Nanobody variants against a Rhizobiaceae Hint domain protein

The target is a Hedgehog/Intein (Hint) domain-containing protein from Rhizobiaceae.

Target sequence: MSRKMTKRPAASGTTNPEAYSEPLPTLKCGSKPIFRSKAARDLACILDTNTDVATWFAPGPALTIGALAHVPDFRIVDRDETVRFVDAPGRVVELPSEKIEAVAREQGASYRLVSAGELYDGFRVRNARDLLRYAHVHVTLADRLRLLAVLDQEGSLSMADCFGIVRHGEPVATVASLILHGFLEVDLDEALLSPESFVRRIRN

Starting nanobody: QLQLVESGGGLVQAGGSMRLSCAASRNIDDYTMGWHRQAPGKQRELVAKILYIRTDYADSVKGRFTISRDNTKNTVYLQMNSLKVEDTAVYYCAAVGGLFDPEYWGQGTQVTVSS

Structure prediction before any mutation:
Amino acid sequence: MSRKMTKRPAASGTTNPEAYSEPLPTLKCGSKPIFRSKAARDLACILDTNTDVATWFAPGPALTIGALAHVPDFRIVDRDETVRFVDAPGRVVELPSEKIEAVAREQGASYRLVSAGELYDGFRVRNARDLLRYAHVHVTLADRLRLLAVLDQEGSLSMADCFGIVRHGEPVATVASLILHGFLEVDLDEALLSPESFVRRIRN
Amino acid sequence: QLQLVESGGGLVQAGGSMRLSCAASRNIDDYTMGWHRQAPGKQRELVAKILYIRTDYADSVKGRFTISRDNTKNTVYLQMNSLKVEDTAVYYCAAVGGLFDPEYWGQGTQVTVSS
Repeated sequence: MSRKMTKRPAASGTTNPEAYSEPLPTLKCGSKPIFRSKAARDLACILDTNTDVATWFAPGPALTIGALAHVPDFRIVDRDETVRFVDAPGRVVELPSEKIEAVAREQGASYRLVSAGELYDGFRVRNARDLLRYAHVHVTLADRLRLLAVLDQEGSLSMADCFGIVRHGEPVATVASLILHGFLEVDLDEALLSPESFVRRIRN
Repeated sequence: QLQLVESGGGLVQAGGSMRLSCAASRNIDDYTMGWHRQAPGKQRELVAKILYIRTDYADSVKGRFTISRDNTKNTVYLQMNSLKVEDTAVYYCAAVGGLFDPEYWGQGTQVTVSS
């Protein structure tokens, strides 16, 4: 199947001669992402650990504004089917944000630029990156059920105690994978993850 | 593999100011960078730390010390104002990468506050 000779509208005057290429395991992106910046890669970590997000794509589609176009860093689809176009902080956006927002609204979506303060005020980016190292680790049914049963009885356990319950997989990878896949929860915002971090079962 | 080198220490009179620098051998964007100190006969204690834009300080230095970083130079700073004799210690730069990464430490720089 040929993809040659497709013309695209000019981007919003911003070019990235090199996409940020550091490999990042992902959970909720259906295709291989291309990040414009480190901040975009870091925002993807937040999206992958946000329970309201169903799927995201990086970059998003070109949003055409007259003869110009803006390519947002992300297209995000939430679990309630809301669509958002989002730019990571530090991006120079030459088009007025209200025009980008208006085009997004015509498609039933929203647009915003995430601030550096919003993204980087706290520990969540670092904790999410640490967890995502284990995004594709397989957890045996036996380890999952054992952990969930103990947490049902105890209410919460330290991460160190959770490691001691794992019998078949590697303990750190098992607990991280269960957090990422929505079986366990831990506070990602107030401190770096540590063996003393408390883990709870997510109930549905 | 990550090397940290402190500089800027020395002798200063009480009430004075001093700025410490910590040069890293490579990118520190995602490390929690910190300053620790160890006075003679005491345990090493955290003075200040910074991750991204968030800073935290020991109570004993709040309002007097400021941690900052310049990621383009891979450098972390500690600005120390209103110095007291009890601030006398060896000051160490540290880098902590997270749950799964080793800590990295510098060799230390002496700060001596005279009365």

Every structure and binding outcome here comes from prediction, not measurement.

Round 1 mutates binder threonine 32 to valine, tyrosine 52 to tryptophan and isoleucine 53 to arginine (numbering is sequential along each chain). Predicted binding is greatly reduced, and the start remains the running best. In the starting CDR2 loop, Tyr52 lies against target Tyr120 and Val125, and Ile53 against target Gly117, Tyr120 and Asp121. Added bulk and charge may suit this helical surface poorly, but the variant has no reliable pose to inspect.

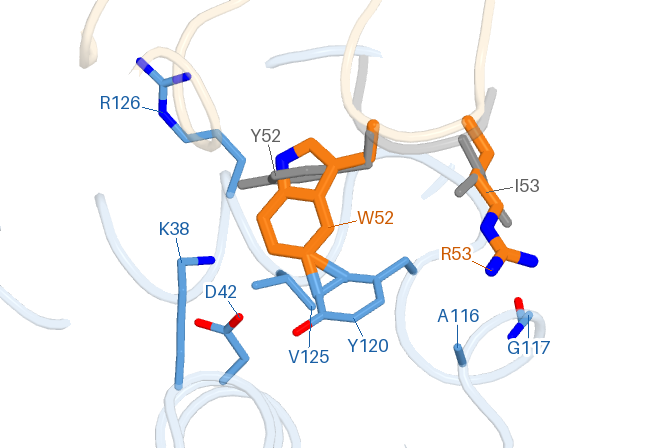
Tyrosine 52 to tryptophan and isoleucine 53 to arginine near target Tyr120 and Val125, with old side chains gray, new ones orange and target residues blue. In every panel, a dashed line is a polar contact in that particular model; some don't hold up in repeat predictions, and the text doesn't count them.

Round 2 changes aspartate 29 to isoleucine and threonine 32 to valine. Predicted binding is improved, and this becomes the running best. Ile29 keeps the contact with target Lys38. Val32 rests on target Leu192, which threonine only grazes, and binder Leu99 gains target Met159. Replacing a hydroxyl with a methyl plausibly suits the nonpolar leucine, although neither CDR1 mutation is tested alone.

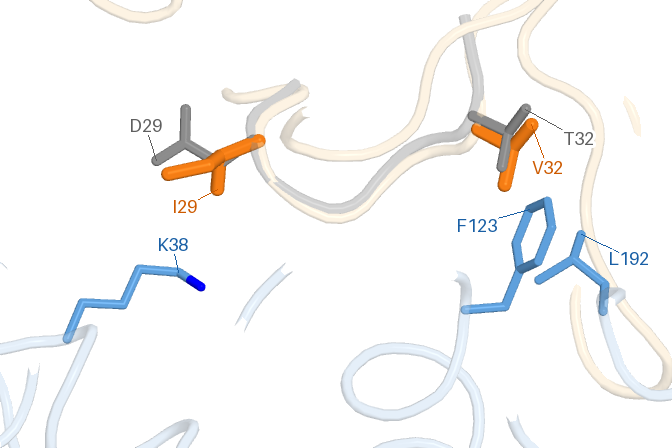
Aspartate 29 to isoleucine and threonine 32 to valine, with target Lys38, Phe123 and Leu192.

Round 3 changes isoleucine 29 to glutamate and leucine 99 to glutamine. Predicted binding is essentially unchanged, so the running best stands. Glu29 still meets target Lys38. Gln99 loses packing against target Leu193 but keeps the backbone hydrogen bond to it, along with contacts to Met159, Phe163, Ser194 and Pro195, which may explain the tolerance.

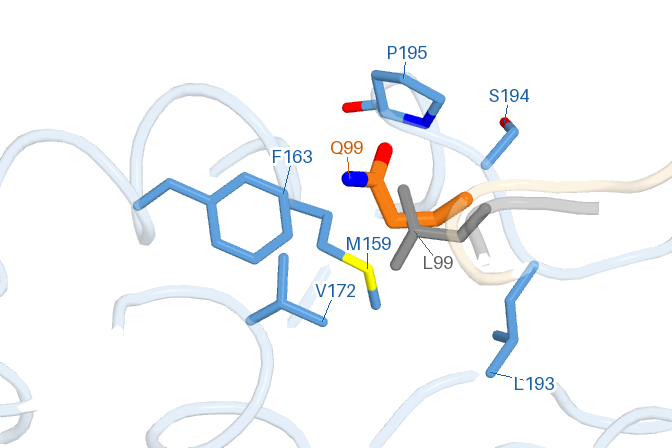
Leucine 99 to glutamine among target Met159, Phe163 and Leu193.

In round 4, valine 32 to phenylalanine and leucine 99 to methionine make the design more likely to bind, by the model, and both are kept. Phe32 reaches target Phe123 as well as Leu192. Met99 retains leucine's packing partners without the backbone bond to target Leu193. Binder Tyr52 gains target Arg126, while binder Phe100 gains target Leu193 and a backbone hydrogen bond with Arg133. The larger ring and flexible methionine may together fill the interface better.

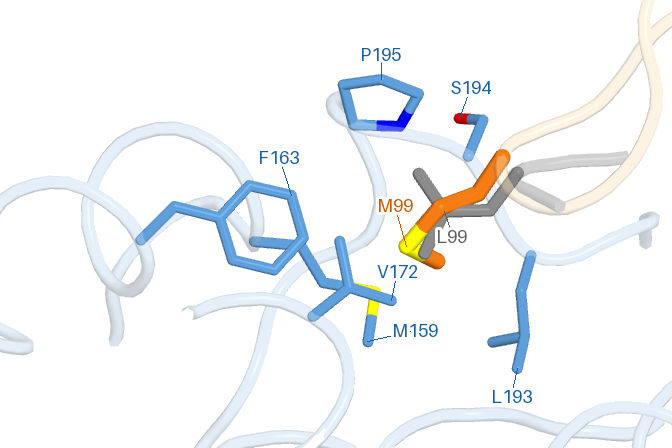
Leucine 99 to methionine among target Met159, Phe163 and Pro195.

Round 5 pairs tyrosine 52 to leucine with aspartate 101 to arginine. Predicted binding falls sharply, and neither is kept. In the running best, CDR3 Asp101 forms salt bridges with target Arg126 and Arg133, so arginine would probably turn attraction into repulsion. Leucine also removes the ring lying against target Tyr120. The variant cannot be placed with confidence, leaving both explanations open.

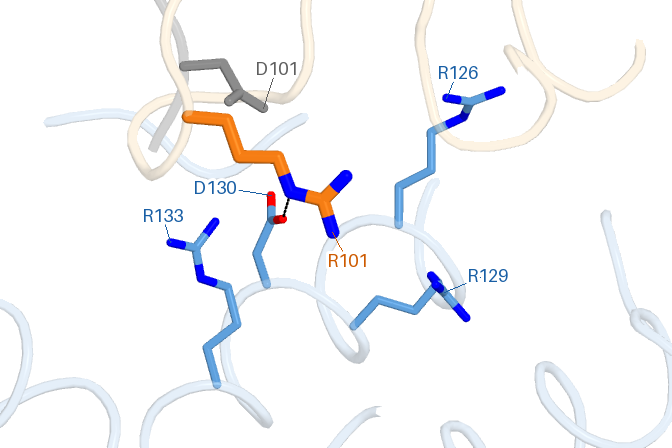
Aspartate 101 to arginine beside target Arg126, Asp130 and Arg133.

Round 6 changes isoleucine 29 to glycine and phenylalanine 32 to threonine. Predicted binding is reduced, and the running best holds. Gly29 has no side chain to meet target Lys38, and Thr32 loses target Phe123 and only brushes Leu192. Binder Phe100 also gives up its links to target Arg133 and Leu193. The smaller residues appear to leave CDR1 underpacked.

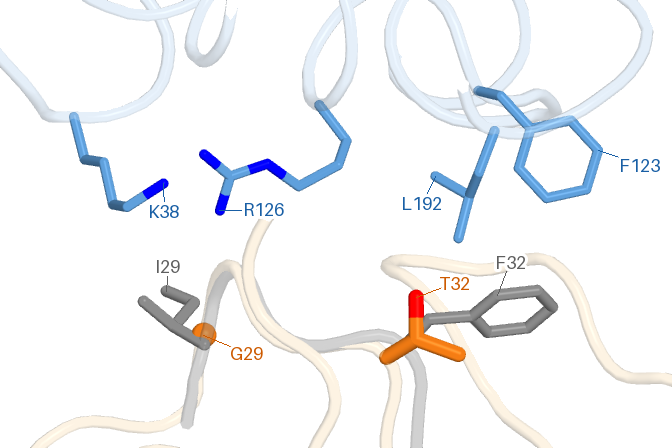
Phenylalanine 32 to threonine and isoleucine 29 to glycine, with target Lys38, Phe123 and Leu192.

With isoleucine 29 to aspartate and isoleucine 53 to phenylalanine, the round 7 variant is less likely to bind, by the model, and is set aside. Asp29 touches target Lys38 without forming a salt bridge. Phe53 keeps target Tyr120 and trades Asp121 for Ala116 and Gly117. These contacts do not clearly explain the decline.

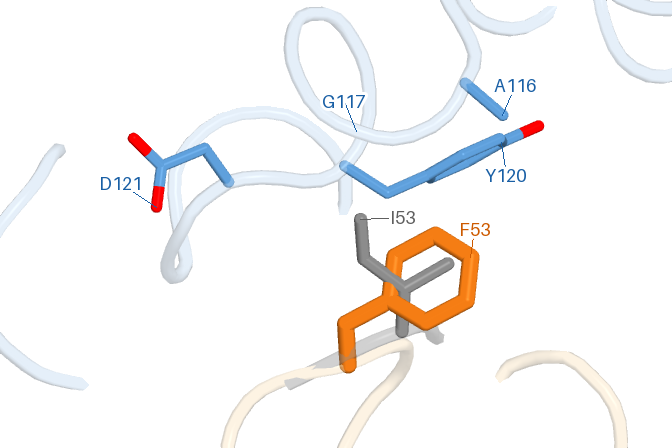
Isoleucine 53 to phenylalanine beside target Ala116, Gly117, Tyr120 and Asp121.

Round 8 combines phenylalanine 32 to tyrosine, leucine 51 to tryptophan and phenylalanine 100 to tyrosine. Predicted binding drops far below the running best, and no dependable pose emerges. Beforehand, binder Phe32 and Leu51 share target Phe123, and binder Phe100 sits against target Asp130, Tyr134, Val172 and Leu193. These partly nonpolar sites may lack room for a larger ring or partners for new hydroxyls.

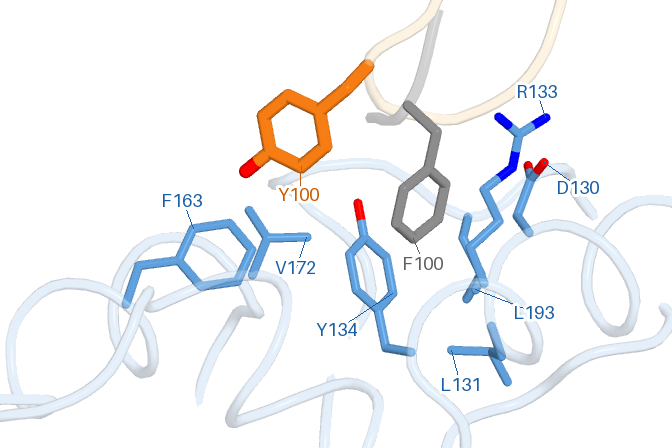
Phenylalanine 100 to tyrosine among target Asp130, Tyr134, Val172 and Leu193.

Round 9 changes tyrosine 52 to valine and phenylalanine 100 to arginine. By the model, this variant is much less likely to bind and is dropped. Its placement is uncertain, but valine probably cannot span target Tyr120, Val125 and Arg126 as tyrosine does, and arginine would bring charge beside the nonpolar target Val172 and Leu193.

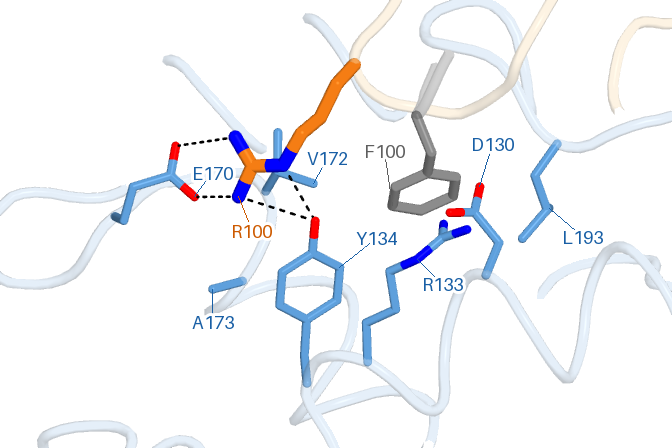
Phenylalanine 100 to arginine near target Arg133, Tyr134 and Val172.

In round 10, isoleucine 29 to glycine and isoleucine 53 to aspartate greatly reduce predicted binding relative to the running best, leaving no trustworthy pose. Glycine removes the side chain touching target Lys38. Aspartate would put a negative charge where Ile53 meets target Tyr120 and Asp121, and could repel the latter.

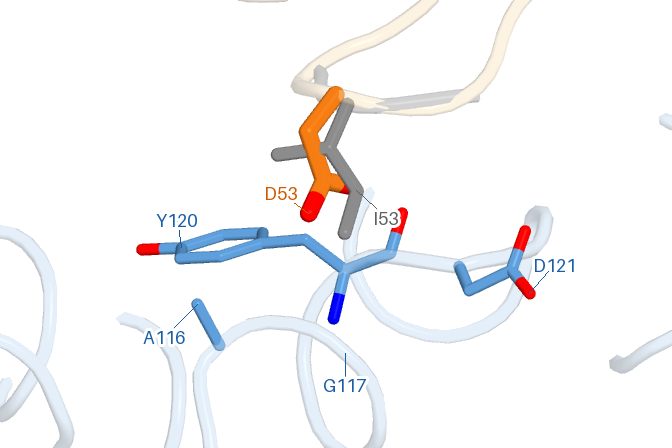
Isoleucine 53 to aspartate near target Tyr120 and Asp121, with the variant laid onto the earlier design's pose.

Round 11 mutates isoleucine 53 to threonine and arginine 54 to serine. The loss in predicted binding is large, and both are discarded. Binder Ile53 and Arg54 cover target Tyr120, Asp121 and Phe123, and short polar replacements would presumably offer less packing surface. The model settles on no clear complex.

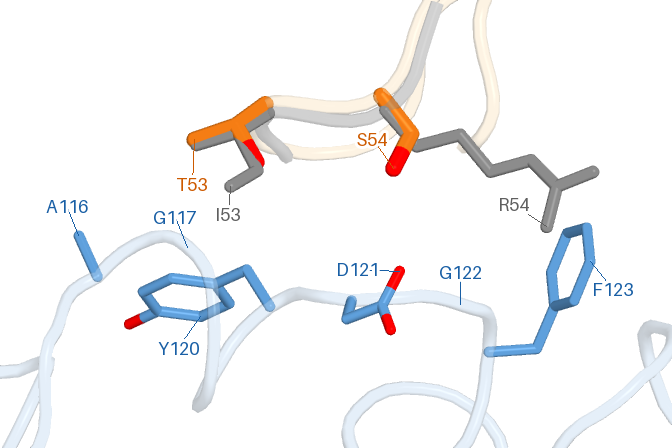
Isoleucine 53 to threonine and arginine 54 to serine, with target Tyr120, Asp121 and Phe123.

Round 12 changes isoleucine 29 to serine, tyrosine 52 to tryptophan and arginine 54 to glutamine. Predicted binding is far weaker than for the running best, and the pose is unresolved. The replaced residues contact target Lys38, the Tyr120 patch and Phe123, respectively. Trp52 also features in round 1, which suggests a poor fit without isolating it.

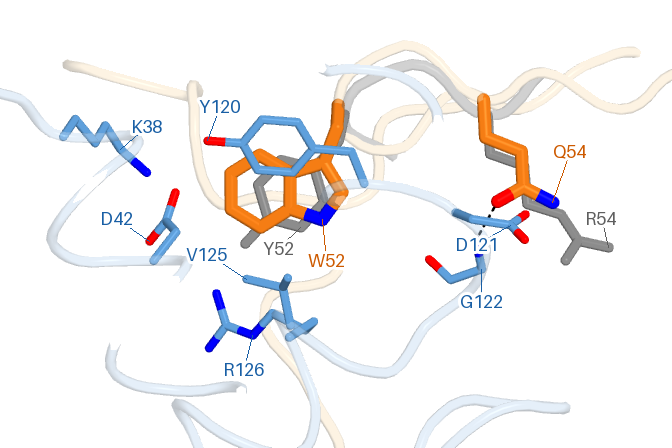
Tyrosine 52 to tryptophan and arginine 54 to glutamine near target Tyr120, Val125 and Arg126.

Round 13 pairs phenylalanine 32 to valine with valine 96 to glutamine. Predicted binding is strongly reduced, so the round 4 design remains the running best. Val32 loses target Phe123, and Gln96 replaces a glancing contact with target Leu192 by a backbone hydrogen bond with Arg126. The binder shifts: its Arg54 gains a salt bridge to target Asp121, but its Met99 leaves target Met159 and Phe163. The new polar contacts apparently do not repay the lost nonpolar packing.

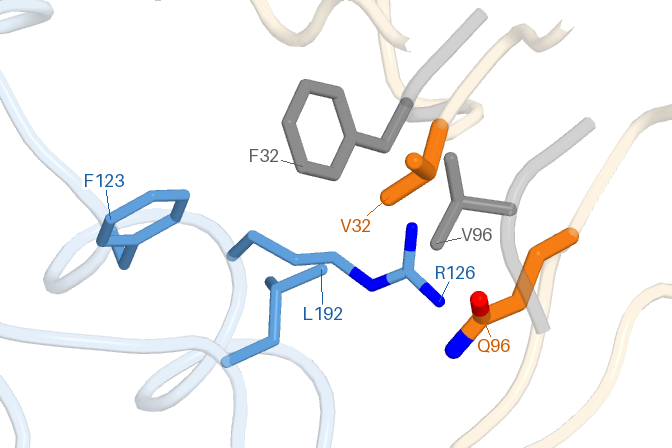
Phenylalanine 32 to valine and valine 96 to glutamine, with target Phe123, Arg126 and Leu192.

In round 14, tyrosine 31 to phenylalanine and arginine 54 to tryptophan make binding much less likely, by the model, and neither is retained. Tyr31 only skims target Arg126, whereas Arg54 lies against target Phe123. The rigid tryptophan is therefore the likelier cause, though there is no reliable pose to confirm it.

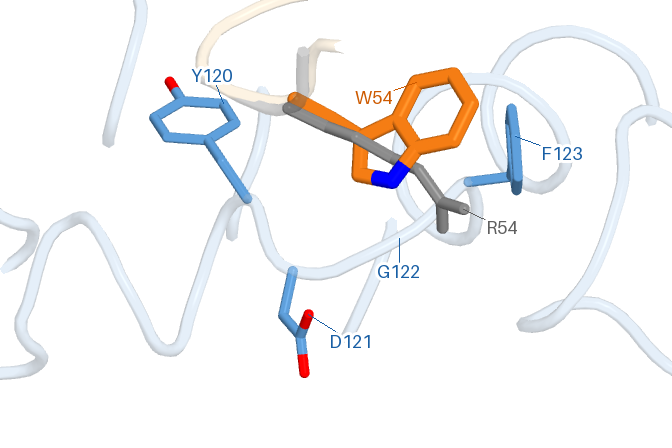
Arginine 54 to tryptophan beside target Asp121, Gly122 and Phe123.

Round 15 combines aspartate 30 to glutamine, phenylalanine 32 to tryptophan and methionine 99 to asparagine. Predicted binding falls steeply from the running best, with no convincing placement. Neutral glutamine cannot reproduce the Asp30 salt bridges to target Lys38 and Arg129. Tryptophan may crowd target Phe123 and Leu192, and asparagine, shorter than the glutamine of round 3, may not reach target Met159 and Phe163.

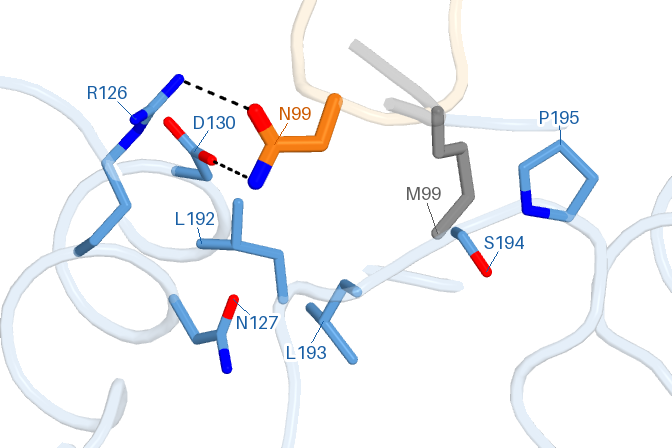
Methionine 99 to asparagine near target Asp130, Leu193 and Pro195.

Round 16 combines tyrosine 31 to tryptophan, phenylalanine 32 to valine and leucine 51 to isoleucine. Predicted binding is improved, giving a new running best. Trp31 stays at the fringe of target Arg126, and Ile51 keeps target Phe123 and Arg126. Val32 now touches both target Phe123 and Leu192, unlike in round 13, so its fit seems to depend on its neighbors. Binder Arg54 gains target Gly122, and binder Gly97 gains a backbone hydrogen bond with target Arg126. No single mutation can be credited.

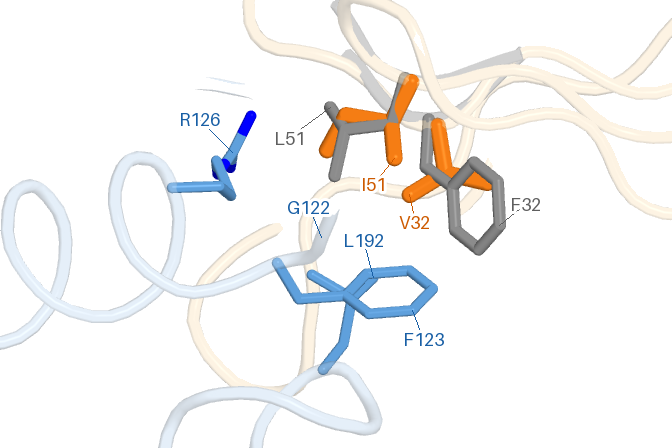
Leucine 51 to isoleucine and phenylalanine 32 to valine, with target Phe123, Arg126 and Leu192.

Round 17 changes arginine 54 to lysine and glycine 97 to tryptophan. Predicted binding is greatly reduced, and the running best stands. Lys54 keeps target Gly122 and Phe123 but lacks the salt bridge that arginine makes to Glu190. Trp97 retains the backbone bond with target Arg126, yet the binder moves, parting its Val32 from target Phe123 and its Met99 from target Phe163. Bulk in place of glycine may distort CDR3.

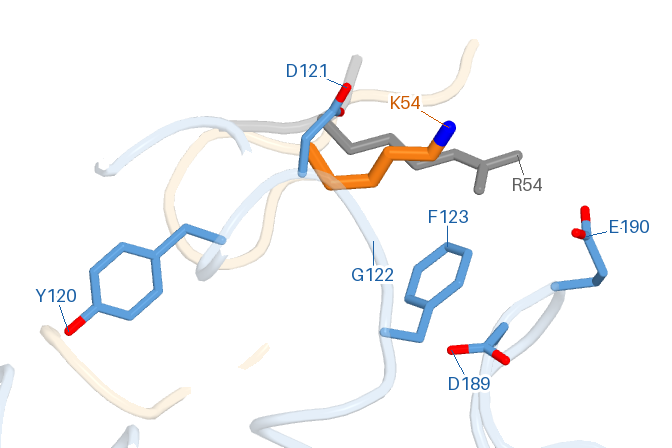
Arginine 54 to lysine near target Gly122, Phe123 and Glu190.

With arginine 54 to leucine and glycine 97 to asparagine, the round 18 variant is far less likely to bind, by the model, and is not kept. The bridge to target Glu190 disappears and the binder again changes position. Its Val32 and Ile51 lose target Phe123, and its Met99 loses target Val172. Removing the arginine, the glycine or both could be responsible.

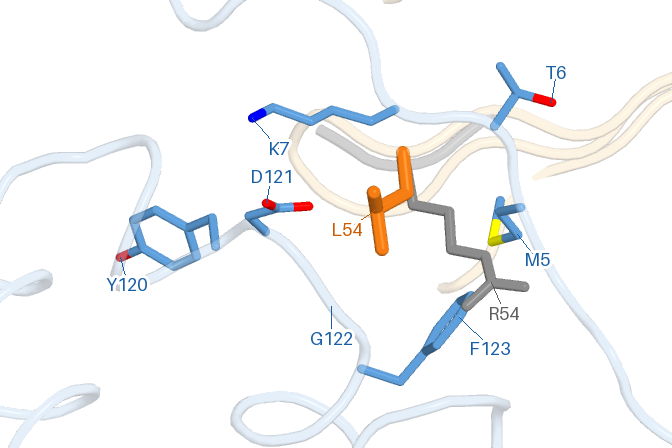
Arginine 54 to leucine near target Gly122 and Phe123, with the old binder laid onto the new pose.

The best design overall comes from round 16, with a confidently modelled interface and predicted binding far above the start. It differs from the start by Ile29, Trp31, Val32, Ile51 and Met99.

Final nanobody: QLQLVESGGGLVQAGGSMRLSCAASRNIIDWVMGWHRQAPGKQRELVAKIIYIRTDYADSVKGRFTISRDNTKNTVYLQMNSLKVEDTAVYYCAAVGGMFDPEYWGQGTQVTVSS

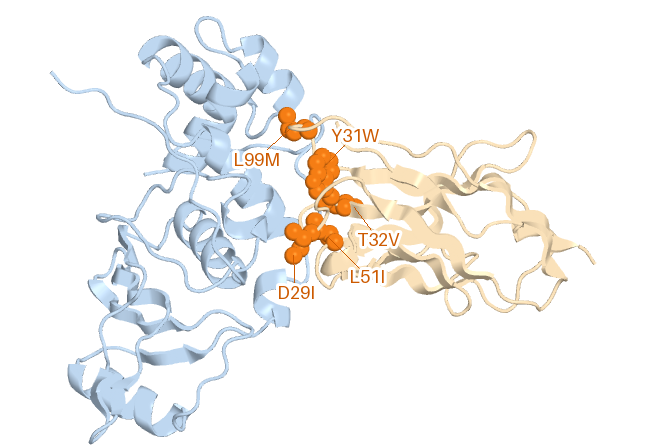
The whole final complex, with the target pale blue, the binder pale orange and side chains that differ from the start as orange spheres.

The predictions favor nonpolar packing flanked by matched charges. Binder Asp30 pairs with target Lys38 and Arg129, binder Asp101 with target Arg126 and Arg133, and binder Arg54 with target Glu190. For packing, they favor isoleucine at binder position 29 against target Lys38, valine or phenylalanine at 32 and a branched aliphatic residue at 51 around target Phe123, and binder Tyr52 and Ile53 on target Tyr120. In CDR3 they favor Gly97, a long flexible Met99 reaching target Met159 and Phe163, and Phe100 against target Tyr134 and Val172.

Because the mutations come in groups, what to avoid is inferred. The predictions disfavor variants that remove the acids at binder positions 30 or 101, replace Tyr52, Ile53, Arg54 or Phe100, add a side chain at 97, or gain polar contacts at the expense of packing on target Phe123 and Phe163.